# Redesigning a nanobody against FliJ

The starting design is a nanobody modelled against helices of the flagellar protein FliJ from an unclassified Caballeronia.

Target sequence: MNKHERLRTAKQVAHIRTLQVERLRAEYERTKVEASAANTAWRNAKDYVDLQRAALRHVLEARGGIDLTLVANLNQALSSAMNAADAARLETDRRNEQVNAQRQACTRSQQLADLADTLAFRAALSHARNREARQANAIEDNMRARWNLP

Starting nanobody: QVQLQESGGGLVQPGGSLRLSCAASGDIVDIYLAGWYRQAPGHQRELVAVKRIRRKALYTESVKGRFTISRDNARKMVYLQMNSLKPEDTAVYYCNAELRLNPYNPEEVEDYWGQGTQVTVSS

Backbone model:
Amino acid sequence: MNKHERLRTAKQVAHIRTLQVERLRAEYERTKVEASAANTAWRNAKDYVDLQRAALRHVLEARGGIDLTLVANLNQALSSAMNAADAARLETDRRNEQVNAQRQACTRSQQLADLADTLAFRAALSHARNREARQANAIEDNMRARWNLP
Amino acid sequence: QVQLQESGGGLVQPGGSLRLSCAASGDIVDIYLAGWYRQAPGHQRELVAVKRIRRKALYTESVKGRFTISRDNARKMVYLQMNSLKPEDTAVYYCNAELRLNPYNPEEVEDYWGQGTQVTVSS
Repeated sequence: MNKHERLRTAKQVAHIRTLQVERLRAEYERTKVEASAANTAWRNAKDYVDLQRAALRHVLEARGGIDLTLVANLNQALSSAMNAADAARLETDRRNEQVNAQRQACTRSQQLADLADTLAFRAALSHARNREARQANAIEDNMRARWNLP
Repeated sequence: QVQLQESGGGLVQPGGSLRLSCAASGDIVDIYLAGWYRQAPGHQRELVAVKRIRRKALYTESVKGRFTISRDNARKMVYLQMNSLKPEDTAVYYCNAELRLNPYNPEEVEDYWGQGTQVTVSS
């Protein structure tokens, strides 16, 4: 493989690695949005538990006797609300673990892209200096020491 | 039609500063790779700095700490801030970029060069 092909290949690898970083960043941002939405749903579910608890307390403290049918219905609604809040908490925890996993994948992809950039840069430096030593290639160099762009 | 045009070159005393600009004109989606090269009289073109989109910049050893490459992607501009200039920095400076023109294919980039701007560092 000649020096132009080696440089072109190194630049292509660096380009692909950068695209992989961009893809994983987009997935990470989407995962964060989903986790934020899950957290909001959990907060709303907790607020609804508080509302149901207050409604039950109000009926239990009412003057003129306790409506046992209403207490039973409100008790069931509170239990259902508590179950929904617990499910929302578990979903939030699951989404947060996905955020952490995606962050790690992004970090690894960035490290690979950094290495590829360094290797492409070193290839470019070597290629430019070797052009100076190859003065017989006057047509290639007479206007510019371009990276193979006429 | 896509073009790169450098500006900001000139004559400066040793220790002085210049900021080079490179305007990318045309229907451009992104600047994926930005680079600056220079060519002194009687020498081959040499790499000075590169910056790939959202990656750290890389510099040749002779300019580290003195030069800073940067980008304004919204305006499609590339810059080279040159501080503590030395007579050895005298050269024609060329902007190089890999540009994405197709919004539907991020892997498709095209390589472009500017016409050059003269920087002269002299007492």

Numbering runs sequentially along each chain, without an antibody scheme. The binder's CDR1 and CDR3 meet target His15 and Leu19, its CDR2 reaches target Glu22, Asp114, Asp117 and Phe121, and its framework extends the contact to target Leu125, Arg131 and Glu132.

Every structure, gain, loss and neutral result here is a computational estimate, not a measurement. Each trial makes one substitution in the best design so far, the incumbent.

## Trial 1

Is R54Y, in CDR2, predicted to weaken or strengthen binding?

It weakens it, so the incumbent stays. Binder Arg54 forms a salt bridge with target Glu22, despite lying near target Arg25. Tyrosine still touches Glu22 but cannot pair with its charge, and the nanobody shifts. The lost bridge may explain the cost.

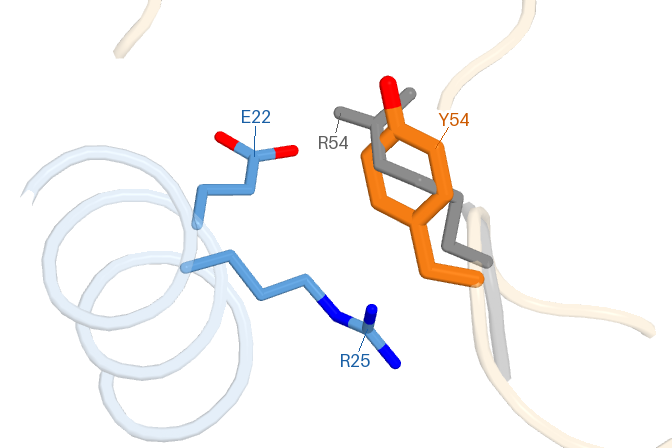
R54Y beside target Glu22 and Arg25, with the old side chain gray, the new one orange and target residues blue. Here and below, any dashes link polar atoms that lie close in one sampled model; a bond that most other predictions lack is treated as absent in the text.

## Trial 2

Does E107D, in CDR3, reduce predicted affinity?

No, it leaves it about level and is not kept. Binder Glu107 rests against target Leu19 and hydrogen-bonds through its backbone to target His15. The shorter aspartate loses Leu19 but retains the backbone bond, suggesting that the side chain contributes little.

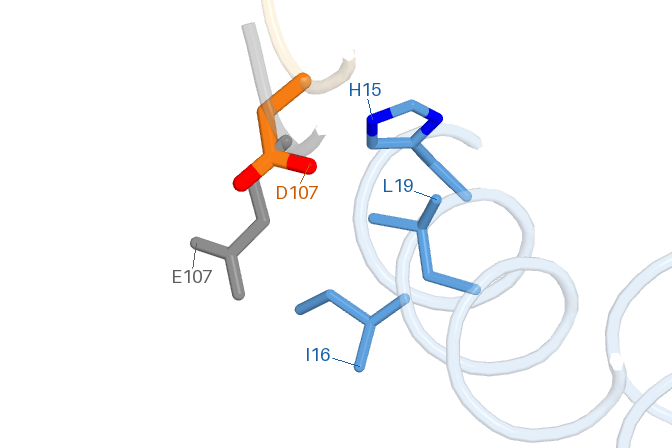
E107D with target His15, Ile16 and Leu19.

## Trial 3

What is the computed binding outcome of Y59D, in CDR2?

Binding is greatly impaired, and the incumbent stands. Binder Tyr59 only grazes target Phe121, yet with aspartate the nanobody cannot be placed reliably. So slight a contact does not explain the loss; the tyrosine may support the nanobody's own structure.

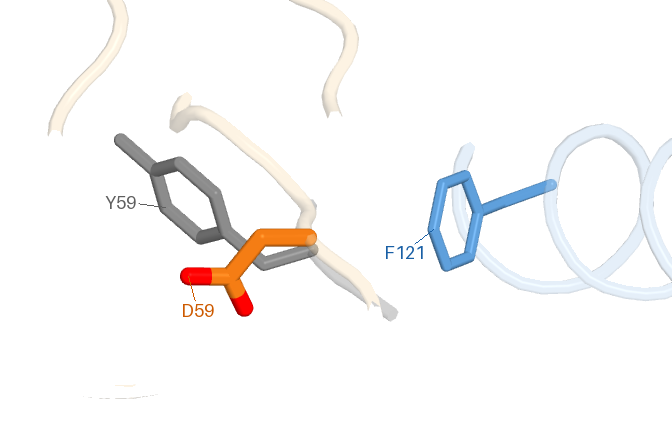
Y59D with target Phe121.

## Trial 4

Does R55K, in CDR2, weaken or strengthen modelled binding?

It weakens it sharply and is discarded. Binder Arg55 forms salt bridges with target Asp114 and Asp117, touches Ala113 and hydrogen-bonds to the backbone of Gln110. The lysine variant yields no dependable complex, so positive charge alone appears insufficient here.

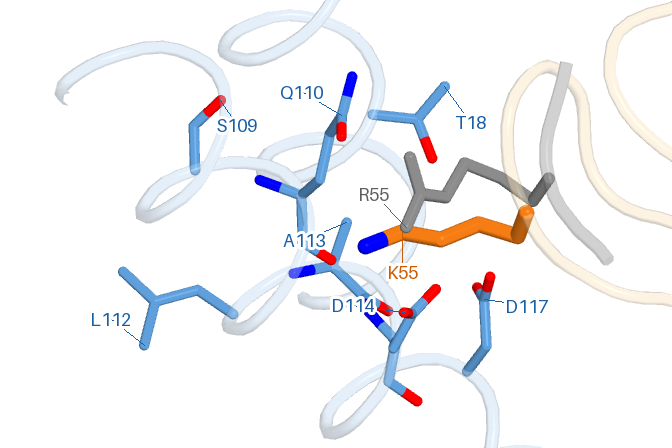
R55K laid onto the incumbent's pose, near target Gln110, Ala113, Asp114 and Asp117.

## Trial 5

Is R54E, in CDR2, expected to reduce affinity?

No, it stays about the same, and the incumbent remains. Binder position 54 trades its salt bridge with target Glu22 for one with target Arg25, while binder Arg100 picks up Glu22. Either charge finds a partner here, which may be why glutamate is tolerated better than neutral tyrosine.

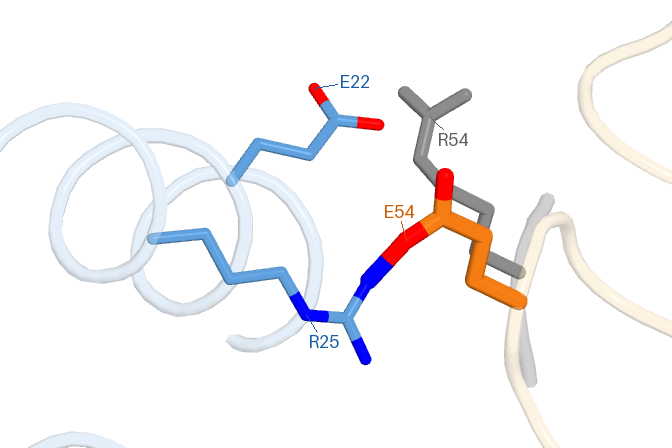
R54E with target Glu22 and Arg25.

## Trial 6

How does predicted binding fare with D111Q, in CDR3?

It is essentially unchanged, and the substitution is dropped. Both side chains only brush target Lys11. Contacts appear elsewhere, including a salt bridge from binder Arg100 to target Glu22, but bring no clear benefit.

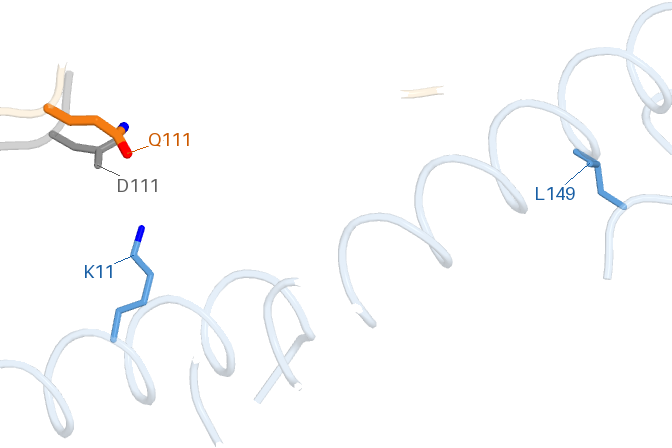
D111Q with target Lys11 and Leu149.

## Trial 7

Is R55Y, in CDR2, predicted to weaken or strengthen binding?

It weakens it greatly, and the incumbent holds. Binder Arg55 pairs with target Asp114 and Asp117, whereas the tyrosine variant has no trustworthy placement. A rigid, bulky ring may fit poorly beside these aspartates.

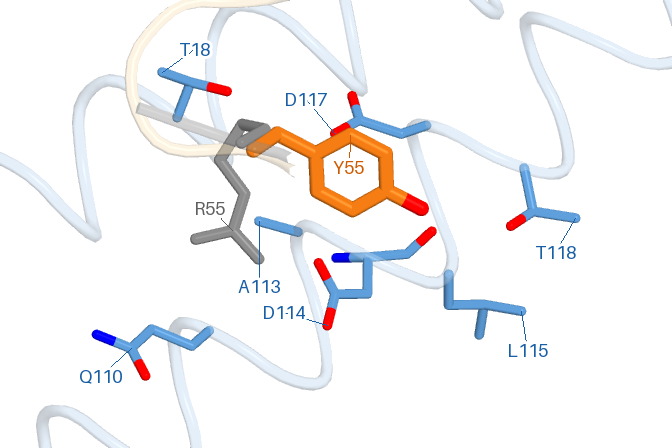
R55Y laid onto the incumbent's pose, near target Thr18, Gln110, Asp114 and Asp117.

## Trial 8

Does E108R, in CDR3, reduce computed affinity?

No, it leaves it much as it is and is not adopted. Neither side chain at binder position 108 makes lasting contact with the target, which probably explains why even a charge reversal matters so little.

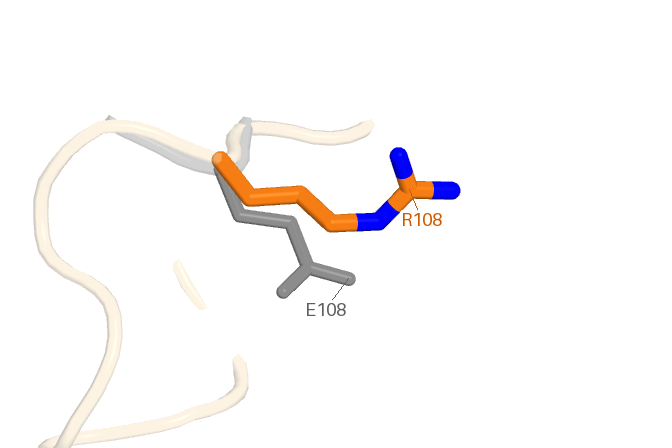
E108R, with no target residue close enough to be drawn.

## Trial 9

What is the predicted binding outcome of R55S, in CDR2?

Binding improves, and this variant becomes the incumbent. Serine gives up arginine's salt bridges with target Asp114 and Asp117 for a hydrogen bond to Asp117. The nanobody resettles, gaining hydrogen bonds from its Tyr32 to target His15 and from its Gln44 to target Gln135. A small polar residue may allow a fit that arginine, lysine and tyrosine do not.

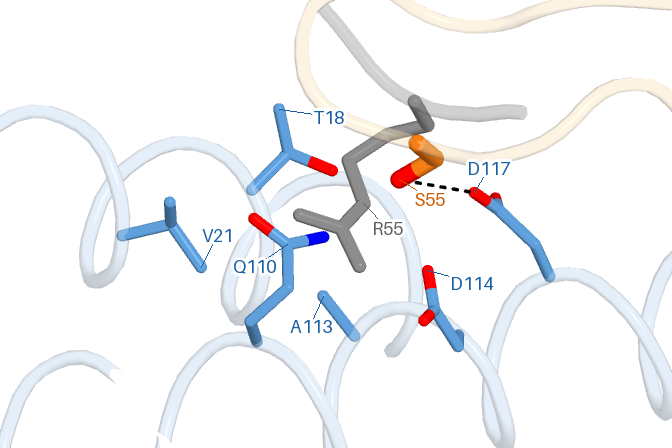
R55S with target Thr18, Gln110, Asp114 and Asp117.

## Trial 10

Does S55N, in CDR2, weaken or strengthen modelled binding?

It strengthens it, giving a new incumbent. Where serine hydrogen-bonds to target Asp117, asparagine also reaches target Thr18 and Gln110. Its compact amide can both donate and accept hydrogen bonds, which plausibly suits this polar site. Nearby, the backbone of binder Lys56 gains a bond to target Asp114, while that of binder Arg54 loses one to Gln110.

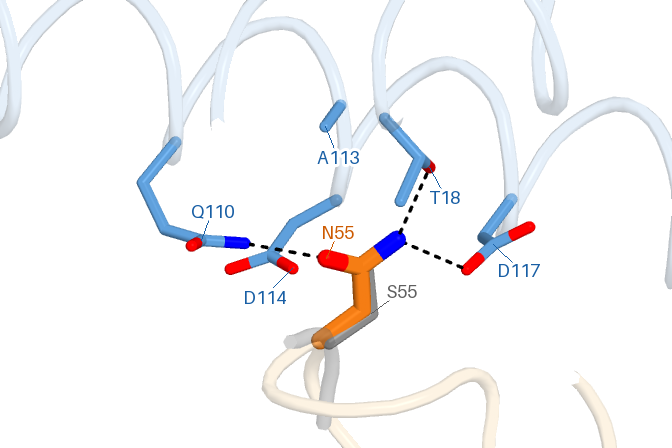
S55N with target Thr18, Gln110, Asp114 and Asp117.

## Trial 11

Does L58E, in CDR2, reduce predicted affinity?

Yes, severely, so leucine stays. Binder Leu58 nestles against target Asp117, Thr118 and Phe121; with glutamate, no reliable arrangement emerges. The likely trouble is that a negative charge replaces a nonpolar surface beside an aspartate and an aromatic ring.

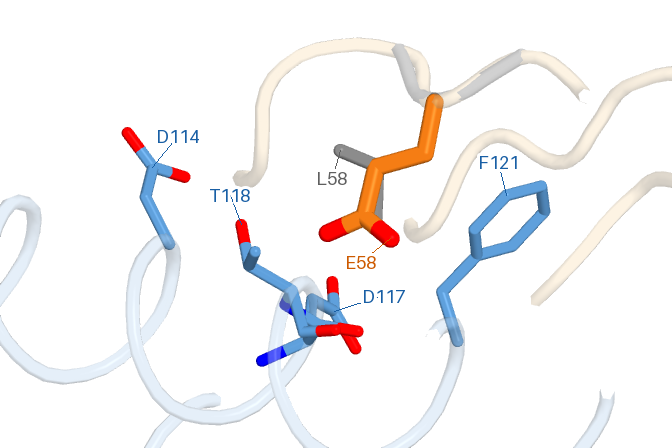
L58E laid onto the incumbent's pose, near target Asp114, Asp117, Thr118 and Phe121.

## Trial 12

How does computed binding fare with E107V, in CDR3?

It holds about steady, and the incumbent is retained. Like glutamate, valine touches target Leu19 and bonds through its backbone to target His15. Together with E107D, this suggests that the backbone matters more here than the charge.

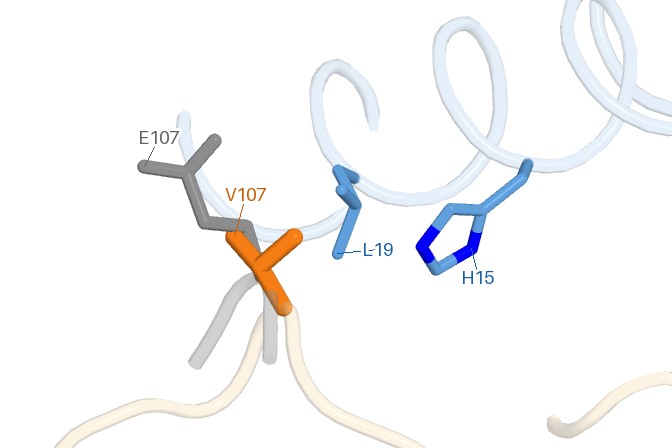
E107V with target His15 and Leu19.

## Trial 13

Is R52N, in CDR2, expected to weaken or strengthen binding?

It weakens it greatly and is rejected. Binder Arg52 lies along target Ala14 and Thr18 and forms a salt bridge with target Asp117. With asparagine, the nanobody's position becomes uncertain. The shorter, neutral side chain probably cannot replace either the packing or the charge pairing.

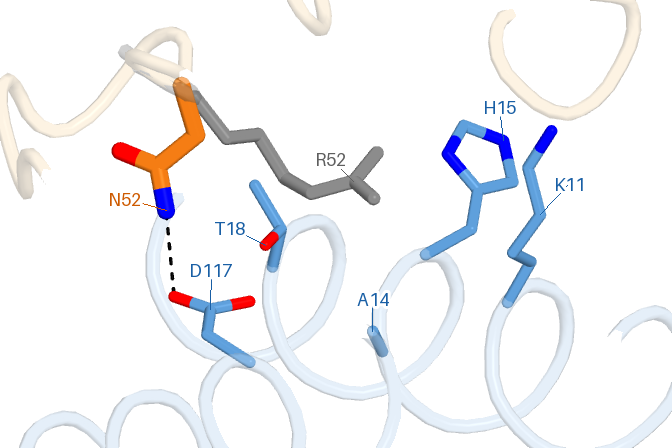
R52N with target Ala14, Thr18 and Asp117.

## Trial 14

Does Y32N, in CDR1, reduce modelled affinity?

Yes, it reduces it, so tyrosine remains. Binder Tyr32 presses against target His15 and Thr18, hydrogen-bonding to both the side chain and backbone of His15. Asparagine still touches and bonds to His15 but loses the backbone bond and Thr18, perhaps for lack of reach. The salt bridge from binder Arg100 to target Glu22 also goes, although binder Glu98 gains one with target Lys11.

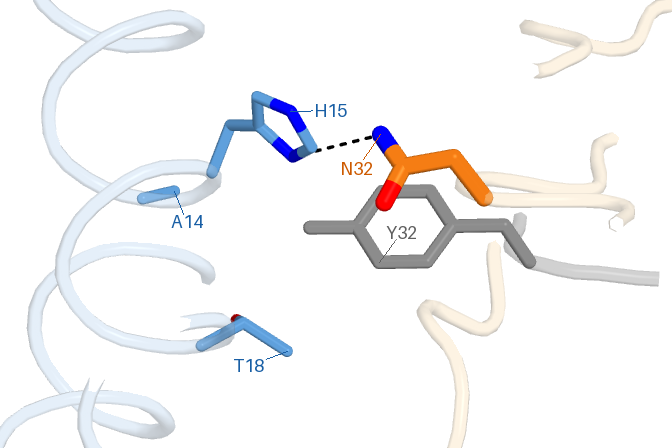
Y32N with target Ala14, His15 and Thr18.

## Trial 15

What is the predicted binding outcome of Y32K, in CDR1?

Binding is badly impaired, and the incumbent stays. Lysine abandons tyrosine's contacts with target His15 and Thr18 for a salt bridge with target Glu22. Binder Arg100 loses its own bridge to Glu22, and binder Glu107 its backbone bond to His15. The design seems merely to swap one charge pair for another while loosening its hold on the histidine.

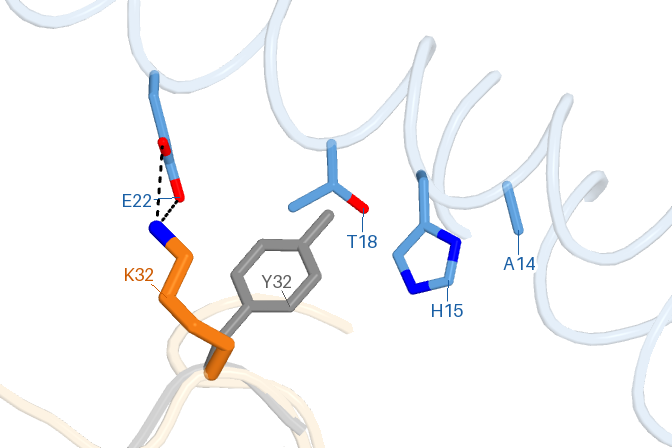
Y32K with target Ala14, His15, Thr18 and Glu22.

## Which design comes out best?

The best is the design from trial 10, which differs from the start only by R55N, reached through serine. Its predicted binding is far better than the starting design's, though confidence in the modelled interface is moderate.

Final nanobody: QVQLQESGGGLVQPGGSLRLSCAASGDIVDIYLAGWYRQAPGHQRELVAVKRIRNKALYTESVKGRFTISRDNARKMVYLQMNSLKPEDTAVYYCNAELRLNPYNPEEVEDYWGQGTQVTVSS

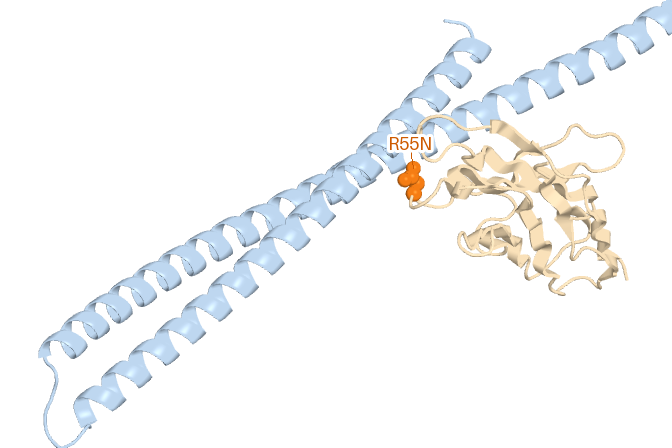
The whole final complex, with the target pale blue, the binder pale orange and the R55N side chain as orange spheres.

## What does this target want from a binder?

The predictions favor a compact hydrogen-bonding residue at binder position 55, with asparagine the best of those tried, linking target Thr18, Gln110 and Asp117. They also favor a long, positive arginine at 52 for target Asp117, a nonpolar leucine at 58 against target Phe121, and a tyrosine at 32 that both packs and bonds with target His15. Binder Leu47 and Val50 also cover Phe121 but are untested.

Binder positions 107, 108 and 111 tolerate the substitutions tried, and 54 accepts either charge in the starting design. The predictions disfavor lysine or tyrosine at 55, asparagine at 52, acidic residues at 58 or 59, lysine at 32 and, less severely, asparagine at 32 or tyrosine at 54. Overall, they favor side chains that fit their site over simply adding salt bridges.